The target is imidazole glycerol-phosphate synthase from Candidatus Nasuia deltocephalinicola.

Target sequence: MNFKRIIACLDFFNGRIIKGIKFNNLIDIGDPLDVAEYYNDNGADELVILDVSASIENKSQTLSFINKICSKITVPLTVGGGVKSLEDFKNLFNSGADKISINSHIINKPEFIKKIKFFYGSQCIIAALDIKRIFIDKNFIFWKIYKKSGKTDTKYNLFDLILKFSDLGVGEFLITSIDRDGTKLGFDKELLEKISNISNLNIIASGGGGGLNSILEVLKIKNINSLLLASIIHNKFYTISHIKAFLLNSGINVKF

Starting minibinder: SDEEYVKEVIKKLLRYFKKEGEFEELYDEDAQKSQVSYLKRLMPFDNVDFTKLFKELFEEVKKE

Backbone model:
């Protein structure tokens, strides 16, 4: 019997945990060690740290914080952001990350997945895809894969990448609905259903940040066994314990 | 008809790519094949020749 997992997302920037708001400056959430320890002690099943820093020198700072965080938590840690080489992967893994999230680099060079799988196995590889819903017609929705540049890459489609990354040996998918991120619209249930129908790998759903009912509906979808949450838990609108109590009362198997 | 619906969707999609500055990527034959494959999965009309329609409408929108 598999437990569904609630994962806290910590966006790391310049030694702080931050939260982005549309049209606004970034909001400082707190010290990375304090925030990680709080979620570790308050019901998170895993943590994800996404490094949004742009500085070359920040790699050493990030590795130091990862190592310190790992000494203070007991839950699995995923780290992502800017992974472009086997050396980048190795440094994160050796600093204590249990899983590594990779976005743009594997879209551009999918063979990198095979290289990691050979040395480290599939279980530590999370393929991260940022997806935008485009309304082409009132009866037709088109999902585009988003790159850091803001332009979509027309050479690859979503379903082909899901199948390709599965074949190359990723362990899980992190699917972020960027058109819903920072909104109250809830998760993109239709997108998640379509992906779950073509892959048996675990899907970590992200983006939307809706209420308890949206969370419940998404966890009922096949292969959606994990949620990545940010704003609604950082703002204390819901605690993870509150979310888990609701899920248990609704028949979802979570580790309390 | 299914073919007329597919034509409408493809034309709107191509114009969207043109408006967003992404149309030039479709000069790559592999990019066109990828988009055709994706459209077939989203609109599984077995009686429609997506490849033919996409190529025809691509040339039409290219001239706009």
């Amino acid at each position: 019997m598999n437990f569904k997992r609630i994962i806290a997302c910590l966006d790391f920037f310049n030694g702080r945990i931050i939260k982005g708001i549309k049209f606004n400056n970034l909001i400082d959430i707190g010290d990375p060690l304090d925030v990680a320890e709080y979620y570790n002690d308050n019901g998170a099943d895993e943590l994800v740290i996404l490094d949004v820093s742009a500085s070359i020198e920040n790699k050493s700072q990030t590795l130091s914080f990862i190592n310190k965080i790992c000494s203070k938590i007991t839950v699995p840690l995923t780290v992502g952001g800017g992974v472009k080489s086997l050396e980048d992967f190795k440094n994160l893994f050796n600093s204590g990350a249990d899983k590594i999230s990779i976005n743009s680099h594997i879209i551009n060079k999918p063979e990198f997945i095979k290289k990691i799988k050979f040395f480290y196995g599939s279980q530590c590889i999370i393929a991260a895809l940022d997806i935008k819903r485009i309304f082409i017609d009132k009866n037709f929705i088109f999902w585009k894969i988003y790159k850091k540049s803001g332009k979509t890459d027309t050479k690859y489609n979503l379903f082909d990448l899901i199948l390709k990354f599965s074949d190359l040996g990723v362990g899980e998918f992190l699917i972020t609905s960027i058109d819903r991120d920072g909104t109250k619209l809830g998760f993109d249930k239709e997108l998640l259903e379509k992906i779950s129908n073509i892959s048996n790998l675990n899907i970590i759903a992200s983006g939307g940040g809706g209420g308890l009912n949206s969370i419940l509906e998404v966890l009922k979808i096949k292969n959606i066994n994990s949620l990545l949450l940010a704003s609604i838990i950082h703002n204390k609108f819901y605690t993870i314990s509150h979310i888990k109590a609701f899920l248990l009362n609704s028949g979802i198997n979570v580790k309390f | 008809s299914d073919e007329e619906y597919v034509k409408e969707v493809i034309k709107k999609l191509l114009r969207y790519f043109k408006k967003e500055g992404e149309f030039e990527e479709l000069y790559d034959e592999d990019a066109q094949k990828s988009q055709v494959s994706y459209l077939k999965r989203l609109m599984p009309f077995d009686n429609v020749d997506f490849t033919k329609l996409f190529k025809e409408l691509f040339e039409e929108v290219k001239k706009e």

All structures and binding effects described here come from computation, not from measurement.

The first mutant, L42M in the binder's third helix, is predicted to bind much more tightly than the starting sequence. Methionine lies against the same target residues as leucine did: Phe140, Trp143 and Phe159. Its flexible chain may fit this aromatic surface better, and binder Tyr5 gains a hydrogen bond to target Asp137, but the contacts do not account for so large a gain. This mutant becomes the working design.

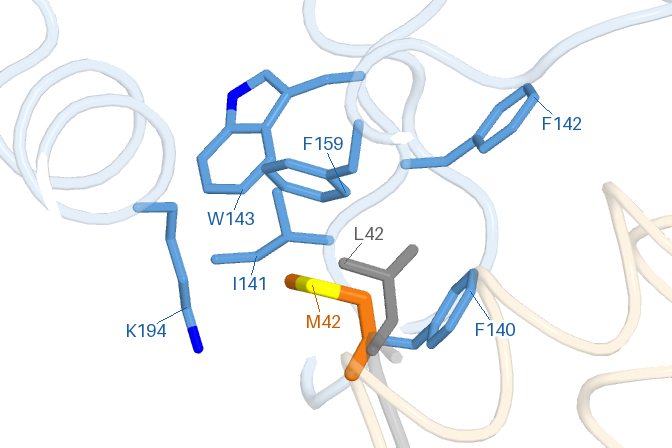
L42M beside target Phe140, Trp143 and Phe159, with the old side chain in gray, the new one in orange and target residues in blue. Only one of the repeated predictions is pictured each time, with dashes for its possible hydrogen bonds; some don't hold up in repeat predictions, and the text doesn't count them.

Combining Y38M and R41F, both in the third helix, is expected to hurt badly. Met38 keeps the tyrosine's contacts with target Phe140, Phe142 and Asn157, but loses Phe159 and the hydrogen bonds to the backbone of Ile141 and Trp143. Phe41 stays on target Phe159 and also reaches Lys194 and Ile198. The lost hydrogen bonds are a plausible cause, though the pair cannot separate the two effects. Neither mutation is kept.

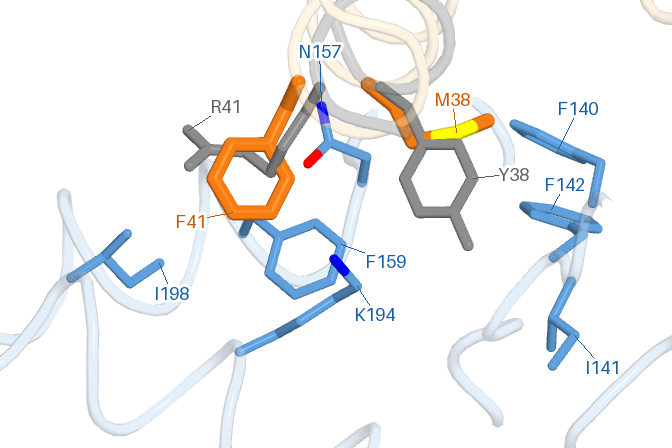
Y38M and R41F with target Phe140, Ile141, Phe142, Asn157, Phe159, Lys194 and Ile198.

With F17V in the first helix and E22V in the second, the binder ranks lower. Phe17 rests on target Phe142 and Thr154, while Glu22 forms a salt bridge with Lys144 and a hydrogen bond to Thr152. Neither valine stays in touch with the target. Lost bulk, lost charge or both could be responsible, and the pair is dropped.

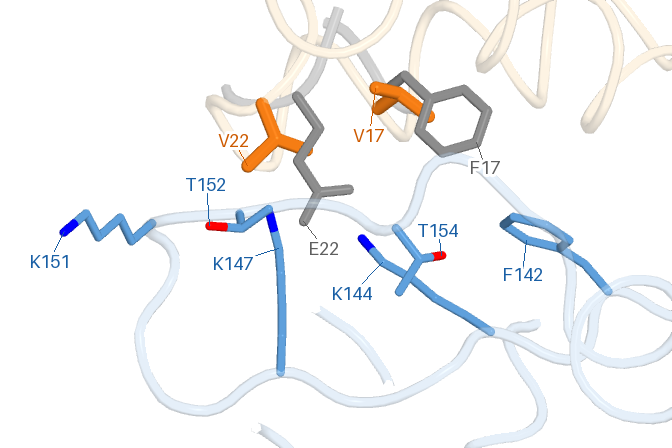
F17V and E22V near target Phe142, Lys144, Thr152 and Thr154.

E20I, in the first helix, is predicted to be neutral. The glutamate only grazes target Lys144 and Lys151, and isoleucine just brushes Lys144. A position so peripheral probably has little to gain or lose, and Glu20 stays.

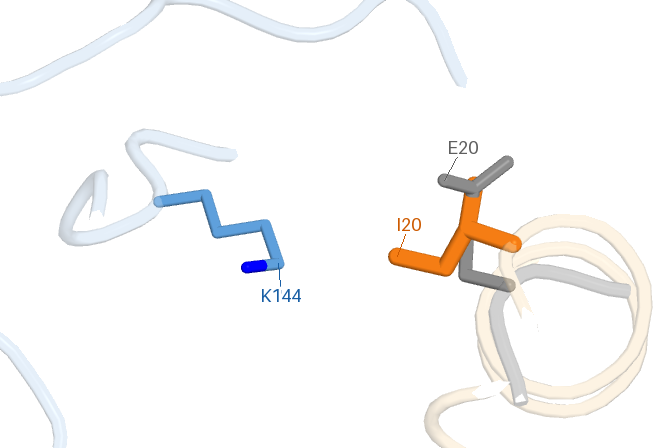
E20I and target Lys144.

The third-helix mutation Q35M is expected to help. Glutamine's hydrogen bond to the backbone of target Thr154 gives way to packing of methionine against Phe142. Covering this ring with a nonpolar chain appears to be worth more than the polar contact. Met35 joins Met42 in the working design.

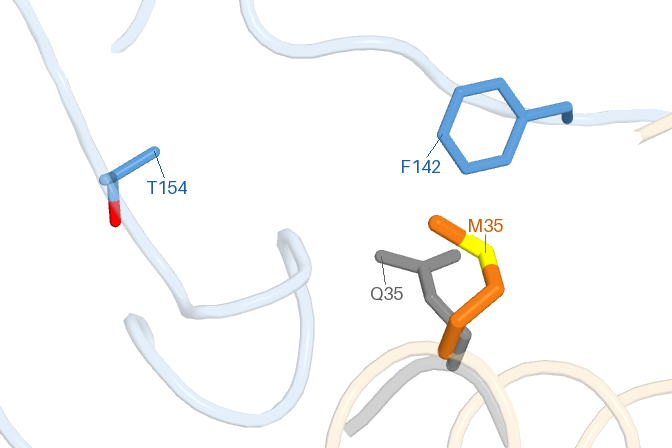
Q35M with target Phe142 and Thr154.

Next come M35L and R41F, which together are predicted to be beneficial. Leu35 retains target Phe142 and adds Tyr156, which now also meets binder Phe17 and Glu25. Phe41 keeps the arginine's contact with target Phe159 and extends to Ile198. Both bring nonpolar surfaces together, so neither can be given sole credit. Phe41 is evidently compatible with a good result, which points to Y38M as the likelier liability in the earlier pair. The working design now carries Leu35, Phe41 and Met42.

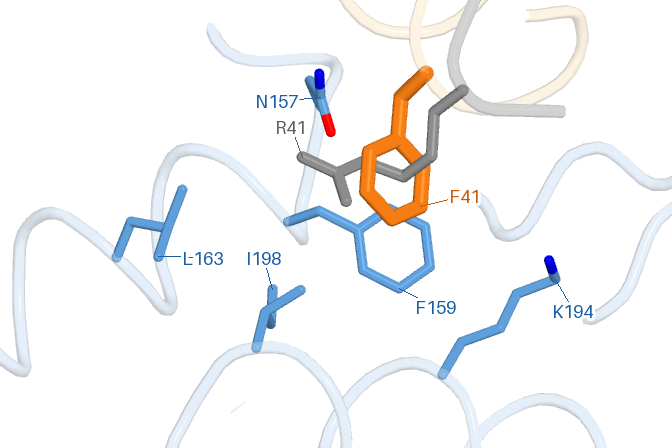
R41F among target Asn157, Phe159, Leu163, Lys194 and Ile198.

In the second helix, L26Q is predicted to weaken binding. Leucine lies against target Tyr156, whereas glutamine leaves that ring and forms a hydrogen bond to Thr154. The new bond apparently does not repay the lost hydrophobic contact, so Leu26 remains.

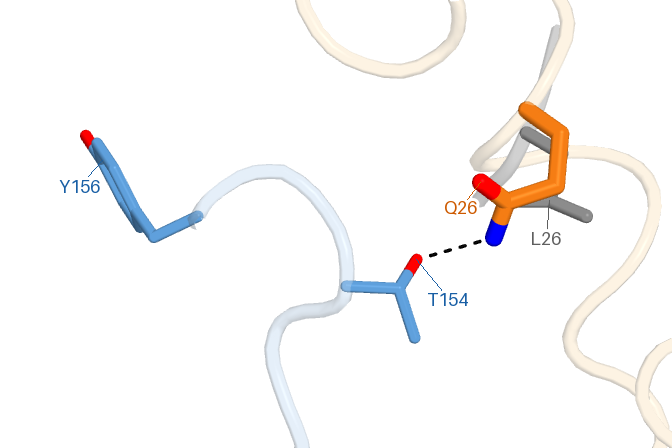
L26Q with target Thr154 and Tyr156.

L26D, at the same position, ranks lower than the working design. The short, charged aspartate finds no lasting partner on the target, and binder Glu25 loses its hydrogen bond to target Tyr156. The two substitutions suggest that this tyrosine is best served by a nonpolar neighbor, and leucine is again retained.

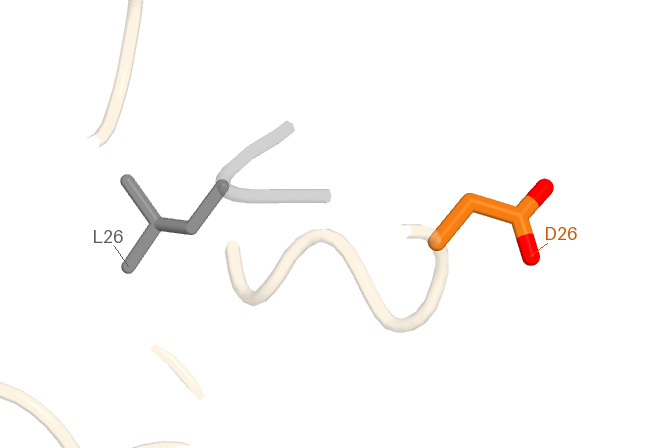
L26D, with the old binder laid onto the new pose and no target residue close enough to be drawn.

The mutant S37N, in the third helix, is predicted to bind more weakly. Ser37 forms hydrogen bonds with target Asn157 and Asp160, and its backbone also bonds to Asn157. Asparagine is polar too, yet makes only glancing contact with either. The site seems to depend on the short reach of the serine hydroxyl, which is kept.

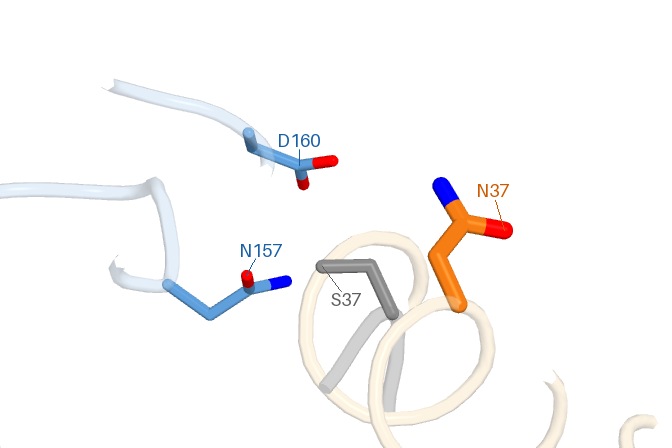
S37N with target Asn157 and Asp160.

Pairing E22D in the second helix with S37Y in the third is predicted to be strongly deleterious. Asp22, shorter than glutamate, trades the salt bridge with target Lys144 for a hydrogen bond to Thr152. Tyr37 leans on target Asp160 but reproduces none of the serine's hydrogen bonds. Each mutation disrupts a polar pairing, although their shares of the damage are unknown. Both are discarded.

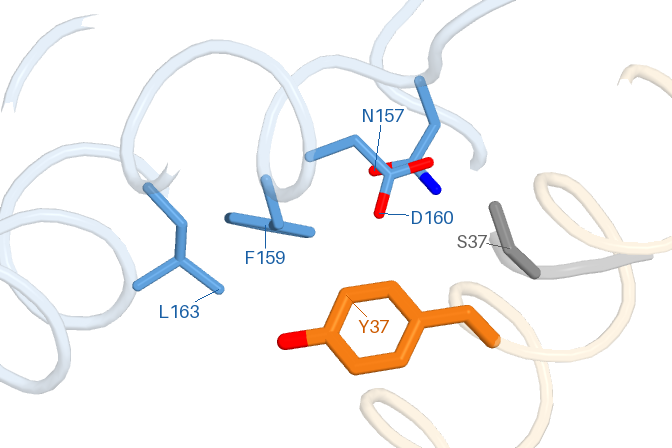
S37Y near target Asn157, Phe159, Asp160 and Leu163.

A mutant bearing Y16G in the first helix and L26E in the second ranks far lower. Tyr16 spreads across target Ile134, Ile136, Phe142 and Lys144 and forms a hydrogen bond to that lysine. Glycine offers none of this and may also loosen the helix. Glu26 loses target Tyr156, as the other polar replacements did. Both losses probably matter, and the working design is unchanged.

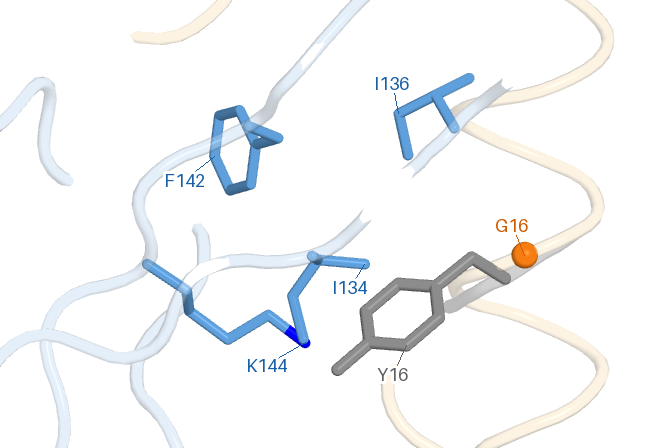
Y16G with target Ile134, Ile136, Phe142 and Lys144.

Back in the third helix, L35Y is expected to hurt. Tyrosine still touches target Phe142, and it adds packing on Asn157 and a hydrogen bond to the Thr154 backbone. However, target Tyr156 loses its contact with this position and with binder Phe17, Glu25 and Leu26. The larger ring may disturb that cluster, and leucine stays.

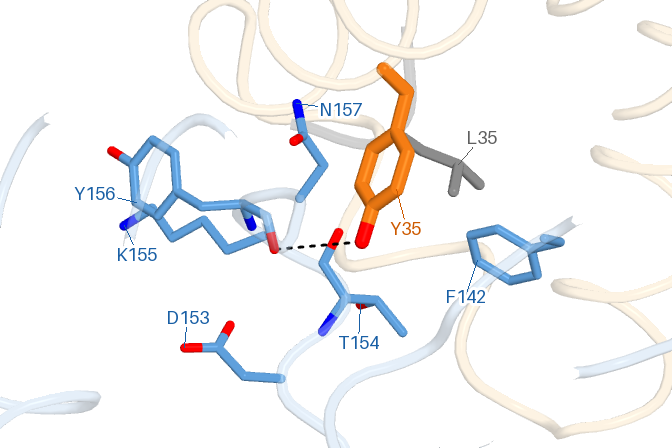
L35Y among target Phe142, Thr154, Tyr156 and Asn157.

For L35R the prediction is weaker binding. Arginine keeps target Phe142, forms a salt bridge with Asp153 and bonds to the backbone of Thr154 and Lys155, but it gives up Tyr156. Glutamine, tyrosine and arginine all bond to the Thr154 backbone, and each ranks below an aliphatic alternative, suggesting that nonpolar fit matters more here. Leu35 is retained.

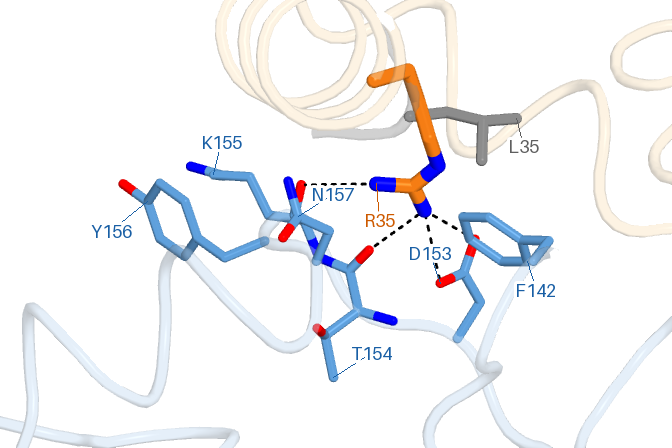
L35R among target Phe142, Asp153, Thr154, Lys155 and Tyr156.

L13W, in the first helix, leaves predicted binding about the same. Tryptophan preserves the leucine's contacts with target Ile136 and Phe142 and reaches Phe140 as well. Meanwhile, binder Lys12 loses its packing on Ile136, and binder Leu35 comes away from Phe142. Gains and losses may cancel, and the mutation is not adopted.

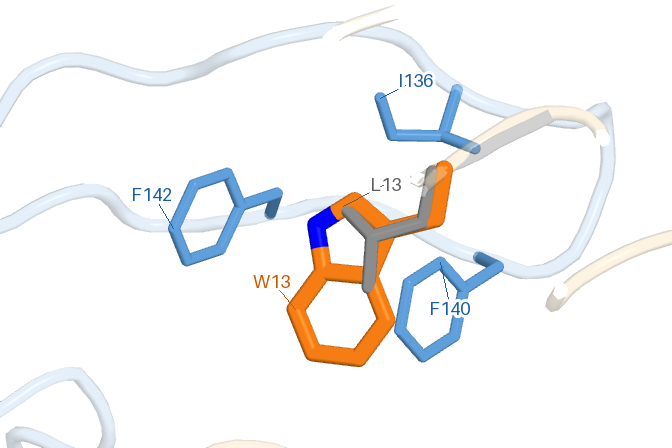
L13W with target Ile136, Phe140 and Phe142.

The third-helix mutation Y38I is predicted to be deleterious. Like methionine before it, isoleucine keeps target Phe140, Phe142 and Asn157 but loses Phe159 and the backbone hydrogen bonds to Ile141 and Trp143. With no second mutation involved, this suggests that hydrophobicity alone cannot replace the reach and hydrogen bonding of tyrosine. Tyr38 stays.

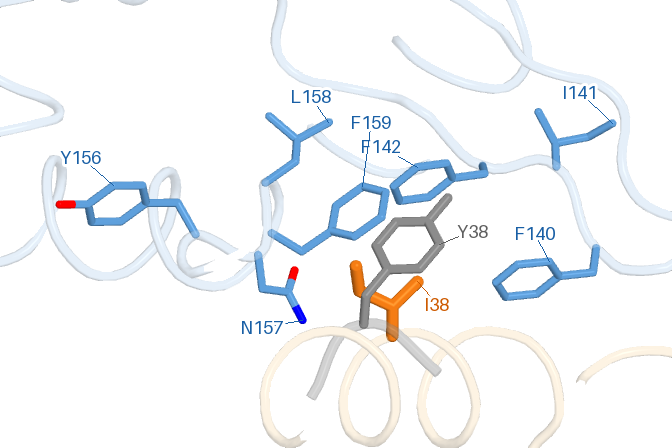
Y38I with target Phe140, Ile141, Phe142, Asn157 and Phe159.

One residue along, L39I makes no appreciable difference to the ranking. Isoleucine only skims target Phe140, which leucine packs against, but binder Leu13 gains contact with that ring and may compensate. The working design keeps Leu39.

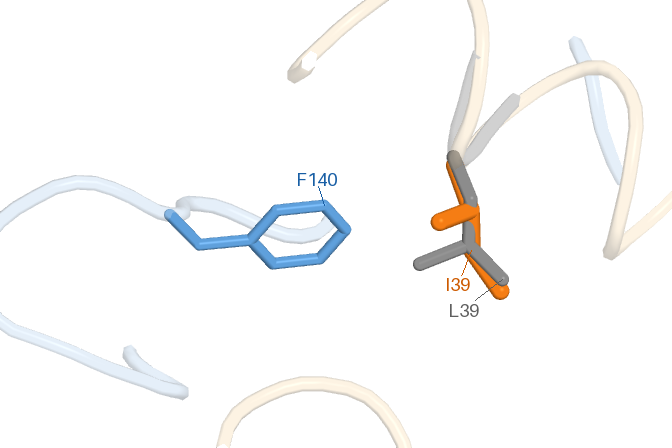
L39I and target Phe140.

The best design overall carries Q35L, R41F and L42M relative to the starting sequence. It ranks far higher than the start, and its interface is predicted with confidence.

Final design: SDEEYVKEVIKKLLRYFKKEGEFEELYDEDAQKSLVSYLKFMMPFDNVDFTKLFKELFEEVKKE

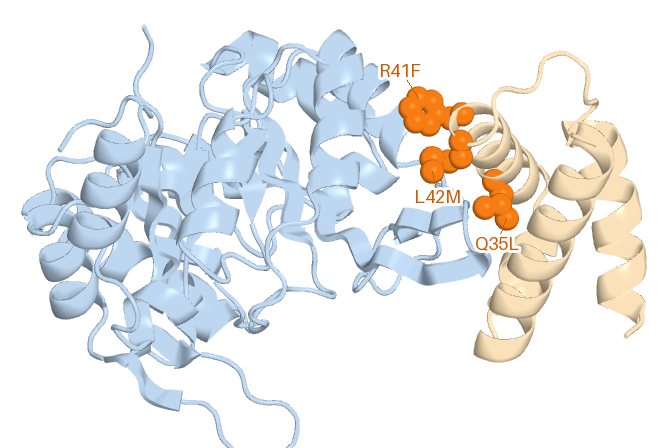
The final complex, with the target in pale blue, the binder in pale orange and the side chains that differ from the start as orange spheres.

The predictions favor a binder that covers the target's aromatic residues, Phe140, Phe142, Trp143, Tyr156 and Phe159, with well-fitted nonpolar side chains. On the binder, that means methionine at 42, an aliphatic residue at 35 and leucine at 26. Position 38 favors tyrosine, which combines packing with hydrogen bonds to the target backbone, and position 37 favors a small serine facing target Asn157 and Asp160. Binder Phe41, Tyr16, Phe17 and the Glu22 salt bridge to target Lys144 also look worth keeping, though their evidence comes only from double mutants.

Binder positions 13, 20 and 39 tolerate the substitutions tried, without predicted benefit. The changes to avoid are polar or charged residues at 26, tyrosine or arginine at 35, larger side chains at 37 and aliphatic replacements at 38. In these models, new hydrogen bonds and salt bridges do not make up for lost packing around target Tyr156.